The target is Mth938-like domain-containing protein.

Target sequence: MIESVSMGKLLFKGKVSRSDTIVYSDHMNTKWWIESRTTIEPVDLEDVFKAEPEVVVVGLGFMMPIRISDEAVEAMKAKGIEVHVDKAEKAAELFNKFSSSKKTVGLFHLL

Starting minibinder sequence: SEEDRLAALFQFILYMYPLEEAFELMRKFFENTSARILLSVFEEFLPFAEEGSVQRIKSEEEKQKAIAFTREMIEKAREKLAQ

Computed backbone of the complex, before any changes:
Amino acid sequence: MIESVSMGKLLFKGKVSRSDTIVYSDHMNTKWWIESRTTIEPVDLEDVFKAEPEVVVVGLGFMMPIRISDEAVEAMKAKGIEVHVDKAEKAAELFNKFSSSKKTVGLFHLL
Amino acid sequence: SEEDRLAALFQFILYMYPLEEAFELMRKFFENTSARILLSVFEEFLPFAEEGSVQRIKSEEEKQKAIAFTREMIEKAREKLAQ
């Protein structure tokens, strides 16, 4: 479970991330970044597609929210992935909700 | 916490500025921020820099610069606290 999310901080299973993060069921990838700095594009999703999730949640950030392109959303939907995009706090709630019964991946921008 | 807020601000600076400019901006916090708080933030940052979990650092050269900078800032904070 994601224990908390706030500006510049995501707490997952007792571990802290302070950067853009992919959250999986049992670990985080804290070395993920968005190539354009502003918009998640299909090129940023390679690891997400390899994980073959049933659900992806996207947390857009706080003071400097990012966007996700229509192309990236449609690429996930074309693979049968249920996609949810929201503010970081709501995305974390949805991650915790879905991860109890479905293979769920979370993409979080923390700034 | 004040540490959490400063850590977030440093990540913002690293996100928005070229690396060397970001370092110069972060150095300026010694003028108006407690050395104890700076030490805490940089000590947490060091392992992130060592494992490559720092936003916008894409090359080994930049990674080594960030590690070196962070170690320098830790030393500077410790020196100020010893005064």
């Amino acid at each position: 479970m994601i224990e908390s999310v706030s500006m510049g901080k995501l707490l997952f299973k007792g571990k802290v991330s302070r950067s853009d993060t992919i959250v999986y069921s049992d670990h985080m990838n804290t070395k993920w970044w968005i190539e354009s700095r502003t918009t998640i594009e299909p090129v940023d999703l390679e690891d997400v597609f390899k994980a073959e999730p049933e659900v992806v949640v996207v947390g857009l950030g706080f003071m400097m929210p990012i966007r996700i392109s229509d192309e990236a959303v449609e690429a996930m939907k074309a693979k049968g992935i249920e996609v949810h995009v929201d503010k970081a706090e709501k995305a974390a709630e949805l991650f915790n909700k879905f991860s109890s019964s479905k293979k769920t991946v979370g993409l979080f921008h923390l700034l | 916490s004040e540490e959490d807020r400063l850590a977030a601000l440093f990540q913002f600076i690293l996100y928005m500025y070229p690396l060397e400019e970001a370092f110069e901006l972060m150095r300026k916090f010694f003028e108006n921020t407690s050395a104890r708080i700076l030490l805490s933030v940089f000590e947490e940052f060091l392992p992130f820099a060592e494992e490559g979990s720092v936003q916008r650092i894409k090359s080994e050269e930049e990674k080594q610069k960030a590690i070196a900078f962070t170690r320098e800032m830790i030393e500077k904070a410790r020196e100020k606290l010893a005064q």

Every structure and outcome described here is a computational prediction, not a laboratory measurement.

## Variant 1: E44N

Problem: E44, in the binder's third helix, lies against target R18 and forms a salt bridge with it. Can a shorter, neutral asparagine stand in?

Solution: E44N is predicted to bind far worse, so the starting design remains the parent sequence. The variant cannot be placed on the target with confidence. Asparagine lacks glutamate's charge and reach, which suggests that the pairing with R18 helps anchor the binder.

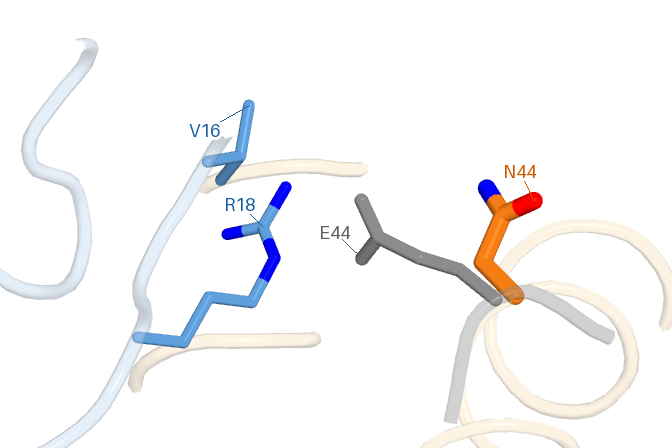
Binder mutation E44N beside target V16 and R18, with the old side chain in gray, the new one in orange and target residues in blue. Throughout, dashed lines are the polar contacts of just the one model drawn; the text goes by what most predictions agree on, which may be fewer bonds.

## Variant 2: Q11N

Problem: Q11, in the binder's first helix, also rests against target R18. What happens when Q11N keeps the amide but shortens the side chain?

Solution: The variant ranks lower and is set aside. N11 only grazes target R18 and L111, although binder D4 gains contact with target K9. The shorter side chain probably leaves a gap.

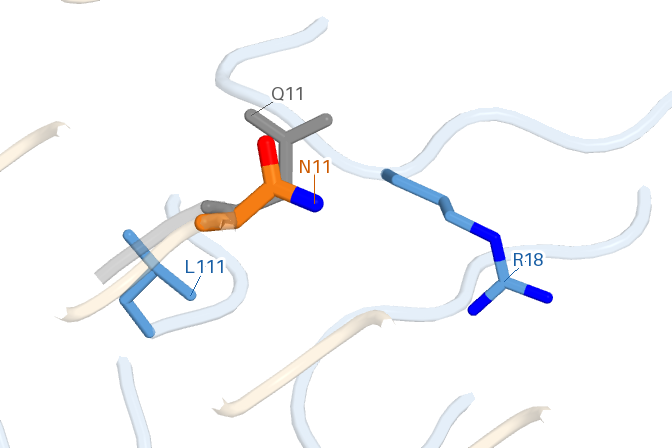
Binder mutation Q11N with target R18 and L111.

## Variant 3: D4E, Q11R and K58Q

Problem: In helix 1, binder D4 forms salt bridges with target K9 and R18, and binder Q11 touches R18. The binder's loop residue K58 lies against target W33 and pairs with E35. How do D4E, Q11R and K58Q fare together?

Solution: The modelled interaction gets much weaker, and the parent sequence stays. No reliable binding arrangement emerges. Losing the charge pair with E35 is a plausible cost, but the mutations' effects cannot be separated.

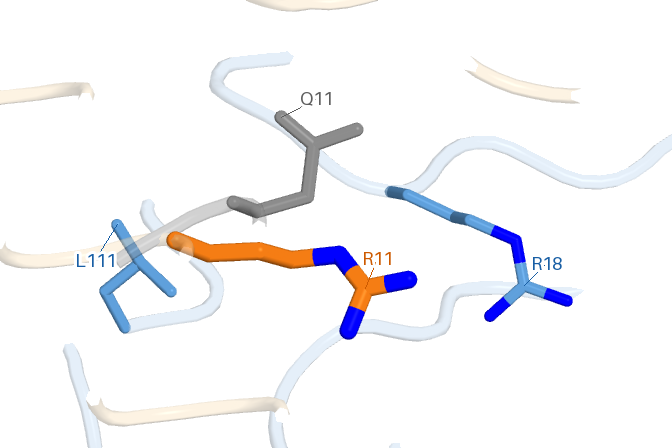
Binder mutation Q11R near target R18 and L111.

## Variant 4: Q55N

Problem: Q55, in the binder's loop, sits against target S19 and D20 and hydrogen-bonds to both the backbone and side chain of D20. What does the shorter amide of Q55N do here?

Solution: This variant is predicted to bind better and becomes the parent sequence. N55 keeps the packing and the bond to D20's backbone, but loses the bond to its side chain. The contacts alone do not explain the gain; perhaps a less flexible side chain costs less to hold in place.

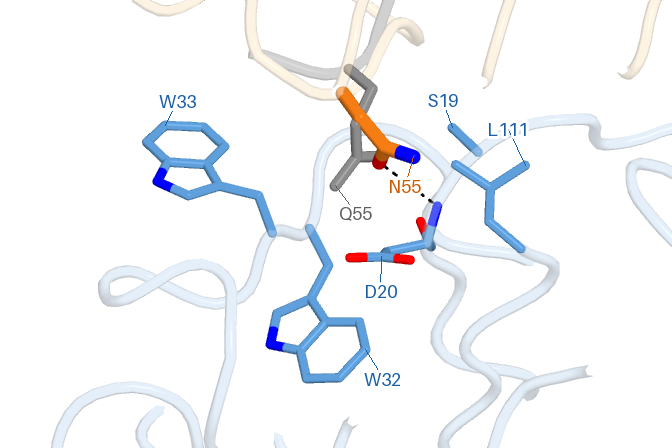
Binder mutation Q55N among target S19, D20, W32, W33 and L111.

## Variant 5: A7W, Y15E and R56E

Problem: In helix 1, binder A7 touches target R18, while binder Y15 nestles among target R37, M64, H109 and L111 and hydrogen-bonds to R37's backbone. The binder's loop residue R56 lies against R37 despite their shared positive charge. What follows from A7W, Y15E and R56E?

Solution: The combination ranks far lower and is dropped. W7 still touches R18, but E15 only brushes M64, and E56 hardly reaches L111. Binder Q11 and F48 lose their packing against R18, despite some new contacts from Q11 and N55. Removing the tyrosine ring is a likely cost, though it is not tested alone.

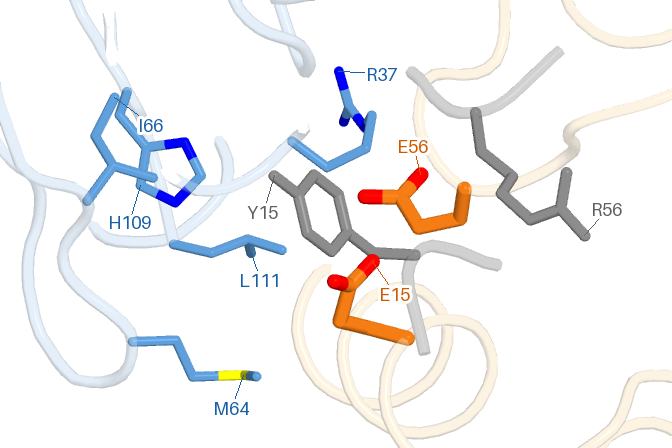
Binder mutations Y15E and R56E with target R37, M64, I66, H109 and L111.

## Variant 6: K58R

Problem: Binder K58 rests on target W33 and forms a salt bridge with target E35. Does it matter if K58R supplies the positive charge through arginine?

Solution: The modelled interaction gets stronger, and K58R joins Q55N in the parent sequence. R58 has the same partners as the lysine. Its flat guanidinium group may sit better against the tryptophan ring while still engaging the glutamate.

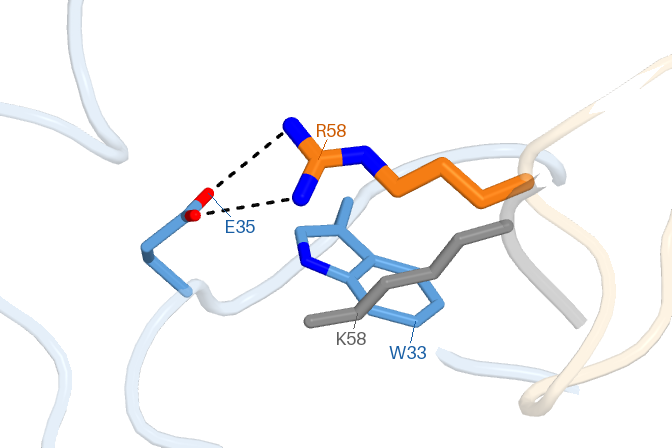
Binder mutation K58R beside target W33 and E35.

## Variant 7: L9V, Q11R and E62D

Problem: Binder Q11 now touches target R18 and L111. Binder L9, in helix 1, and E62, in helix 4, make no lasting contact with the target. What is the effect of L9V, Q11R and E62D?

Solution: The variant ranks higher, and all three mutations are carried forward. R11 retains R18 and L111 as partners, while V9 and D62 still lack steady contacts. Elsewhere, binder Y15 gains a hydrogen bond from its backbone to target R37, and binder R56 gains contact with target W33 and a bond to I34's backbone.

Arginine's long side chain may fit position 11 well, but the other mutations could act by adjusting the fold. Since Q11R also appears in variant 3, its result depends on what accompanies it.

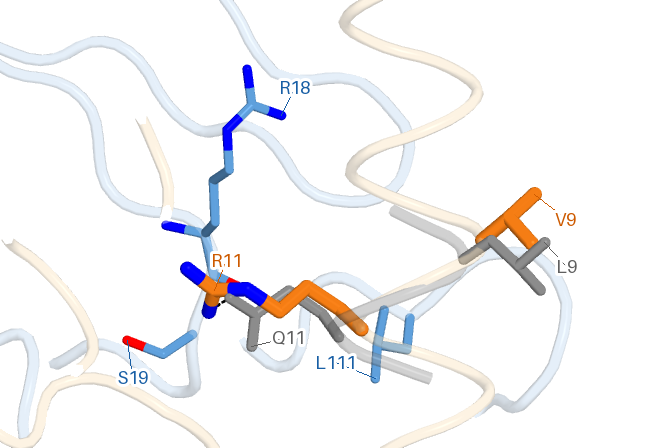
Binder mutations Q11R and L9V with target R18, S19 and L111.

## Variant 8: A7V, E51A and R58E

Problem: Binder A7 touches target R18, and binder E51, in helix 3, hydrogen-bonds through its backbone to target K31. Binder R58 engages target W33 and E35. How does the design respond to A7V, E51A and R58E?

Solution: Predicted binding is much worse, leaving the parent sequence unchanged. The variant has no dependable placement. R58E would put a negative charge beside E35, turning attraction into repulsion, though the other mutations may contribute.

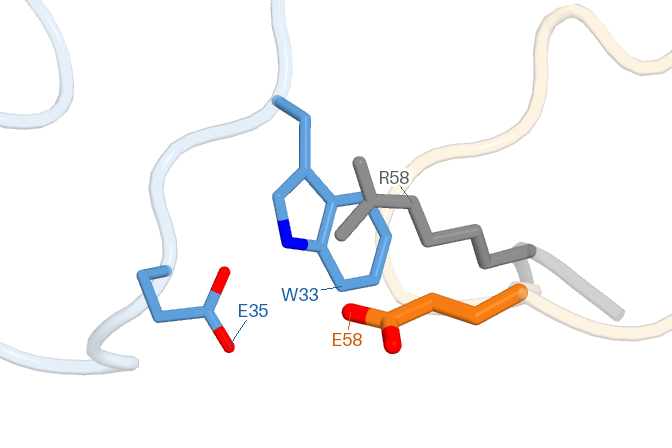
Binder mutation R58E, overlaid on the earlier design's pose, with target W33 and E35.

## Variant 9: A7V, Y15F and S53K

Problem: Binder A7 meets target R18, and binder Y15 hydrogen-bonds with target R37 while touching M64, H109 and L111. The binder's loop residue S53 touches and hydrogen-bonds to target T30. Where do A7V, Y15F and S53K leave the design?

Solution: It ranks far lower, and none of the mutations is kept. The complex is too uncertain to read contacts from. Phenylalanine lacks tyrosine's hydrogen-bonding hydroxyl, while valine and lysine add bulk in place of small residues. Any of these could matter.

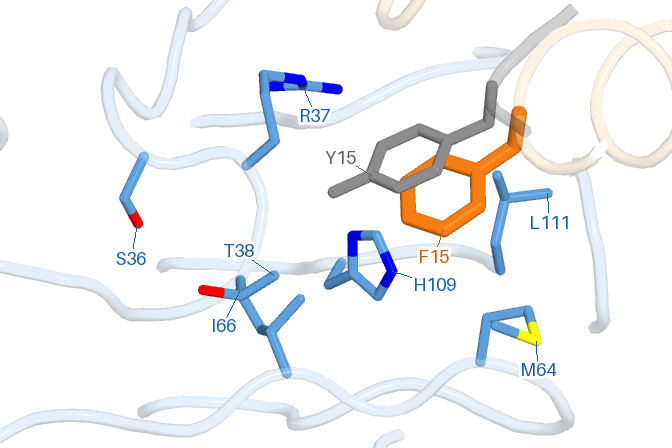
Binder mutation Y15F amid target residues including R37, M64, H109 and L111.

## Variant 10: N55S

Problem: Binder N55 fits against target S19 and D20 and bonds to D20's backbone. What if N55S shrinks this polar side chain further?

Solution: The modelled interaction becomes far weaker, so N55 stays. S55 preserves the hydrogen bond but loses the packing, while binder F12 picks up target M63. With glutamine and serine both ranking below asparagine, the site seems to favor an intermediate size.

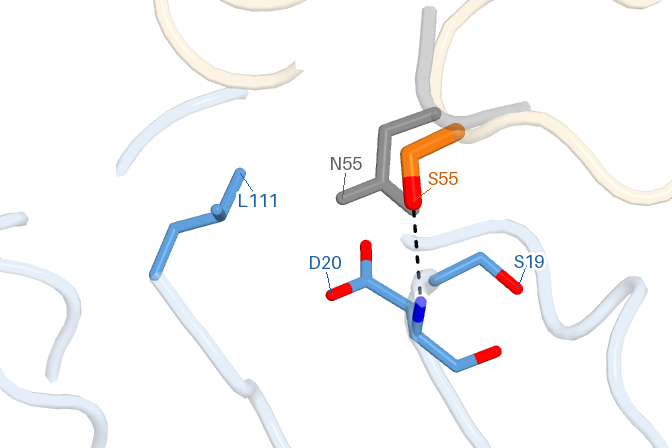
Binder mutation N55S with target S19, D20 and L111.

## Variant 11: R56H

Problem: Binder R56 lies against target W33 and the like-charged R37, and hydrogen-bonds to the backbones of target I34 and E35. How does R56H, with its mostly neutral ring, compare?

Solution: R56H is predicted to bind far worse and is discarded. H56 keeps only the R37 contact, and binder F48 loses touch with target R18. Any relief from charge repulsion seems outweighed by the lost hydrogen bonds and packing.

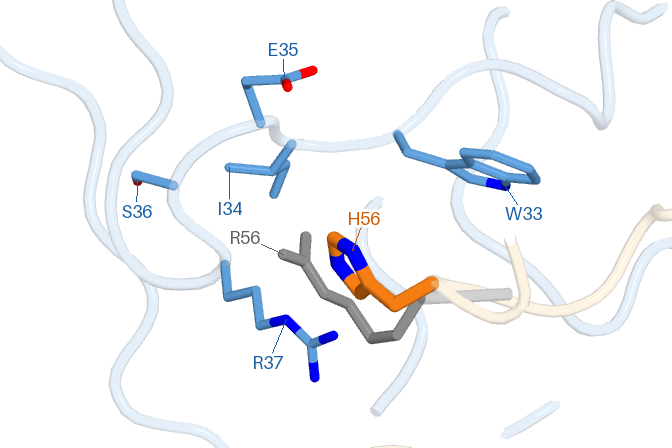
Binder mutation R56H alongside target W33, I34, E35, S36 and R37.

## Variant 12: R56K

Problem: R56K preserves the positive charge at the same binder position. Can lysine take over arginine's contacts with target W33, R37 and the I34 and E35 backbones?

Solution: Lysine ranks much lower, so the parent sequence keeps R56. K56 only skims W33 and R37, without the backbone bonds, and binder Y15 loses part of its hold on R37. Together with R56H, this suggests that arginine's reach and hydrogen-bonding geometry matter beyond its charge.

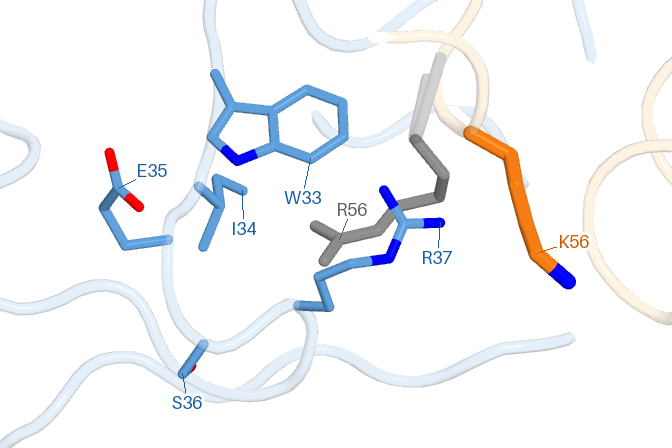
Binder mutation R56K with the target stretch from W33 to R37.

## Variant 13: R11Y

Problem: Binder R11 spans target R18 and L111. How does the aromatic ring of R11Y suit this surface?

Solution: The modelled interaction weakens sharply, and R11 is retained. Y11 touches R18 but no longer L111, although binder F12 gains contact with target M7, and binder E51 with target K31. A rigid ring may be less able than a long, flexible side chain to reach both partners.

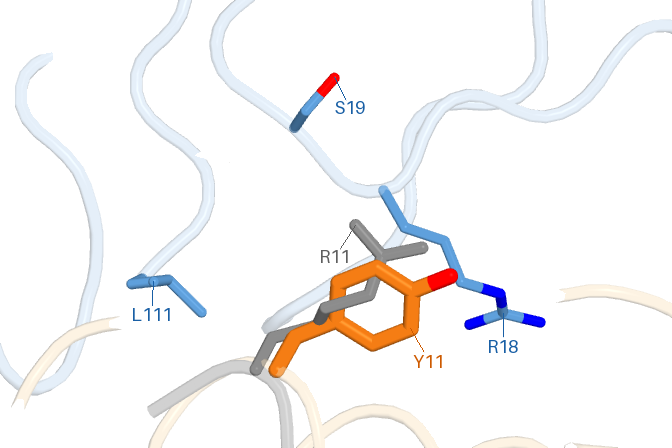
Binder mutation R11Y near target R18, S19 and L111.

## Variant 14: D4N, R11H and E44F

Problem: Binder D4 and E44 form salt bridges with target R18, and D4 also pairs with target K9. Binder R11 touches target R18 and L111. What happens with D4N, R11H and E44F?

Solution: The variant is predicted to bind much worse and is not kept. N4 and F44 have no lasting target contacts, and H11 retains only L111. The binder shifts, bringing its Y15 to target D20 and its E51 to R18. This fits the idea that the original acids position the binder around R18, though R11H may share responsibility.

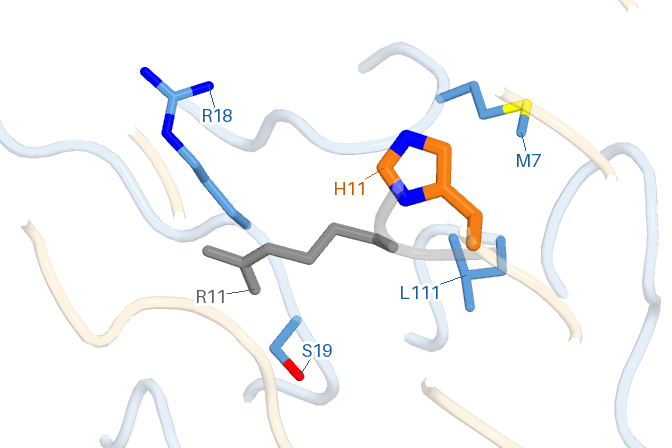
Binder mutation R11H with target M7, R18, S19 and L111.

## Variant 15: R11D, E51Y and R58V

Problem: Binder R11 contacts target R18 and L111, binder E51's backbone bonds to target K31, and binder R58 meets target W33 and E35. What do R11D, E51Y and R58V do together?

Solution: They rank far below the parent sequence, which stays in place. No trustworthy complex is obtained. Valine cannot form the salt bridge to E35, and aspartate may be too short at position 11, but neither effect is isolated.

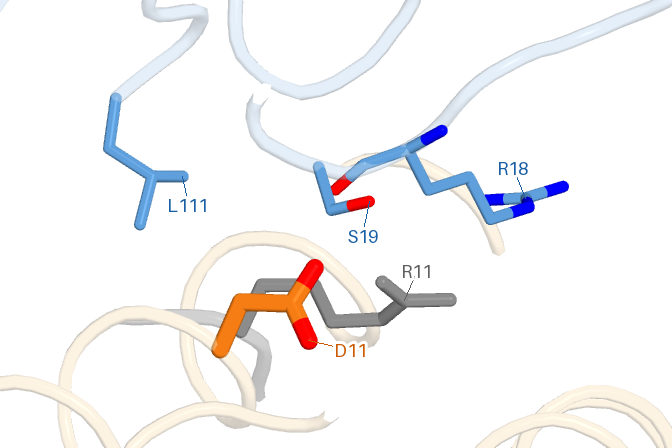
Binder mutation R11D beside target R18, S19 and L111.

## Variant 16: E44T

Problem: Binder E44 leans on target R18 and pairs with its charge. Can the compact, branched side chain of E44T serve here?

Solution: Predicted binding is far worse, and E44 stays. As with E44N, the binder's placement is uncertain. Both replacements are shorter and neutral, pointing to a need for glutamate's charge, its reach, or both.

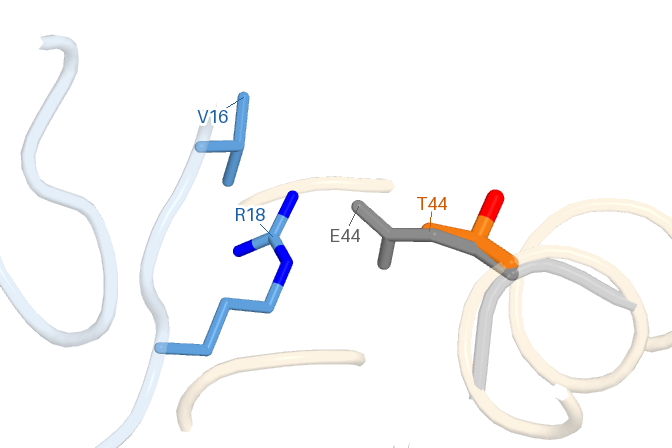
Binder mutation E44T, overlaid on the earlier design's pose, with target V16 and R18.

## What the target wants

The best design is variant 7, which carries L9V, Q11R, Q55N, K58R and E62D. It ranks far above the start, and its interface is predicted with confidence.

Final sequence: SEEDRLAAVFRFILYMYPLEEAFELMRKFFENTSARILLSVFEEFLPFAEEGSVNRIRSEEDKQKAIAFTREMIEKAREKLAQ

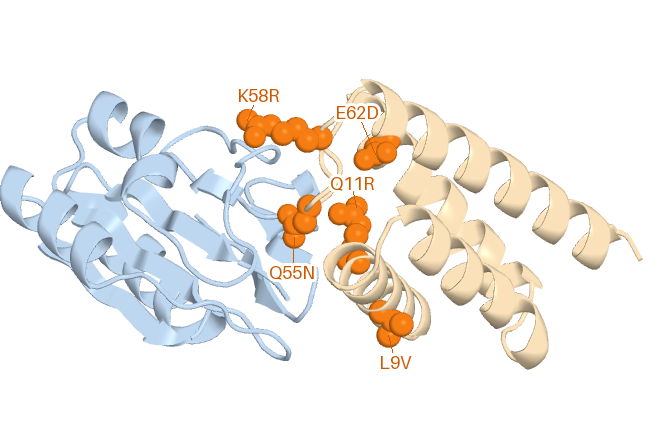
The final complex, with the target in pale blue, the binder in pale orange and side chains that differ from the start as orange spheres.

The predictions favor a binder that surrounds target R18. Glutamate at binder position 44 has the clearest support, and binder D4 adds an acid that also reaches target K9. Position 11 suits a long, flexible side chain, such as arginine, that spans target R18 and L111.

Farther along helix 1, binder Y15 combines aromatic packing with hydrogen bonds to target R37, although it is only ever mutated alongside other residues. Binder F12 and M16 cover target M64, and binder F48 covers target V16 and R18, but these positions are untested.

In the binder's loop, the predictions favor asparagine at 55 against target S19 and D20, arginine at 56 to bond with the target's I34 and E35 backbones, and arginine at 58 to meet target W33 and E35.

They argue against short, neutral residues at 44, short or aromatic ones at 11, serine at 55, histidine at 56 and, less directly, losing the positive charge at 58. Matching charge alone is a poor guide: arginine ranks above lysine at both 56 and 58.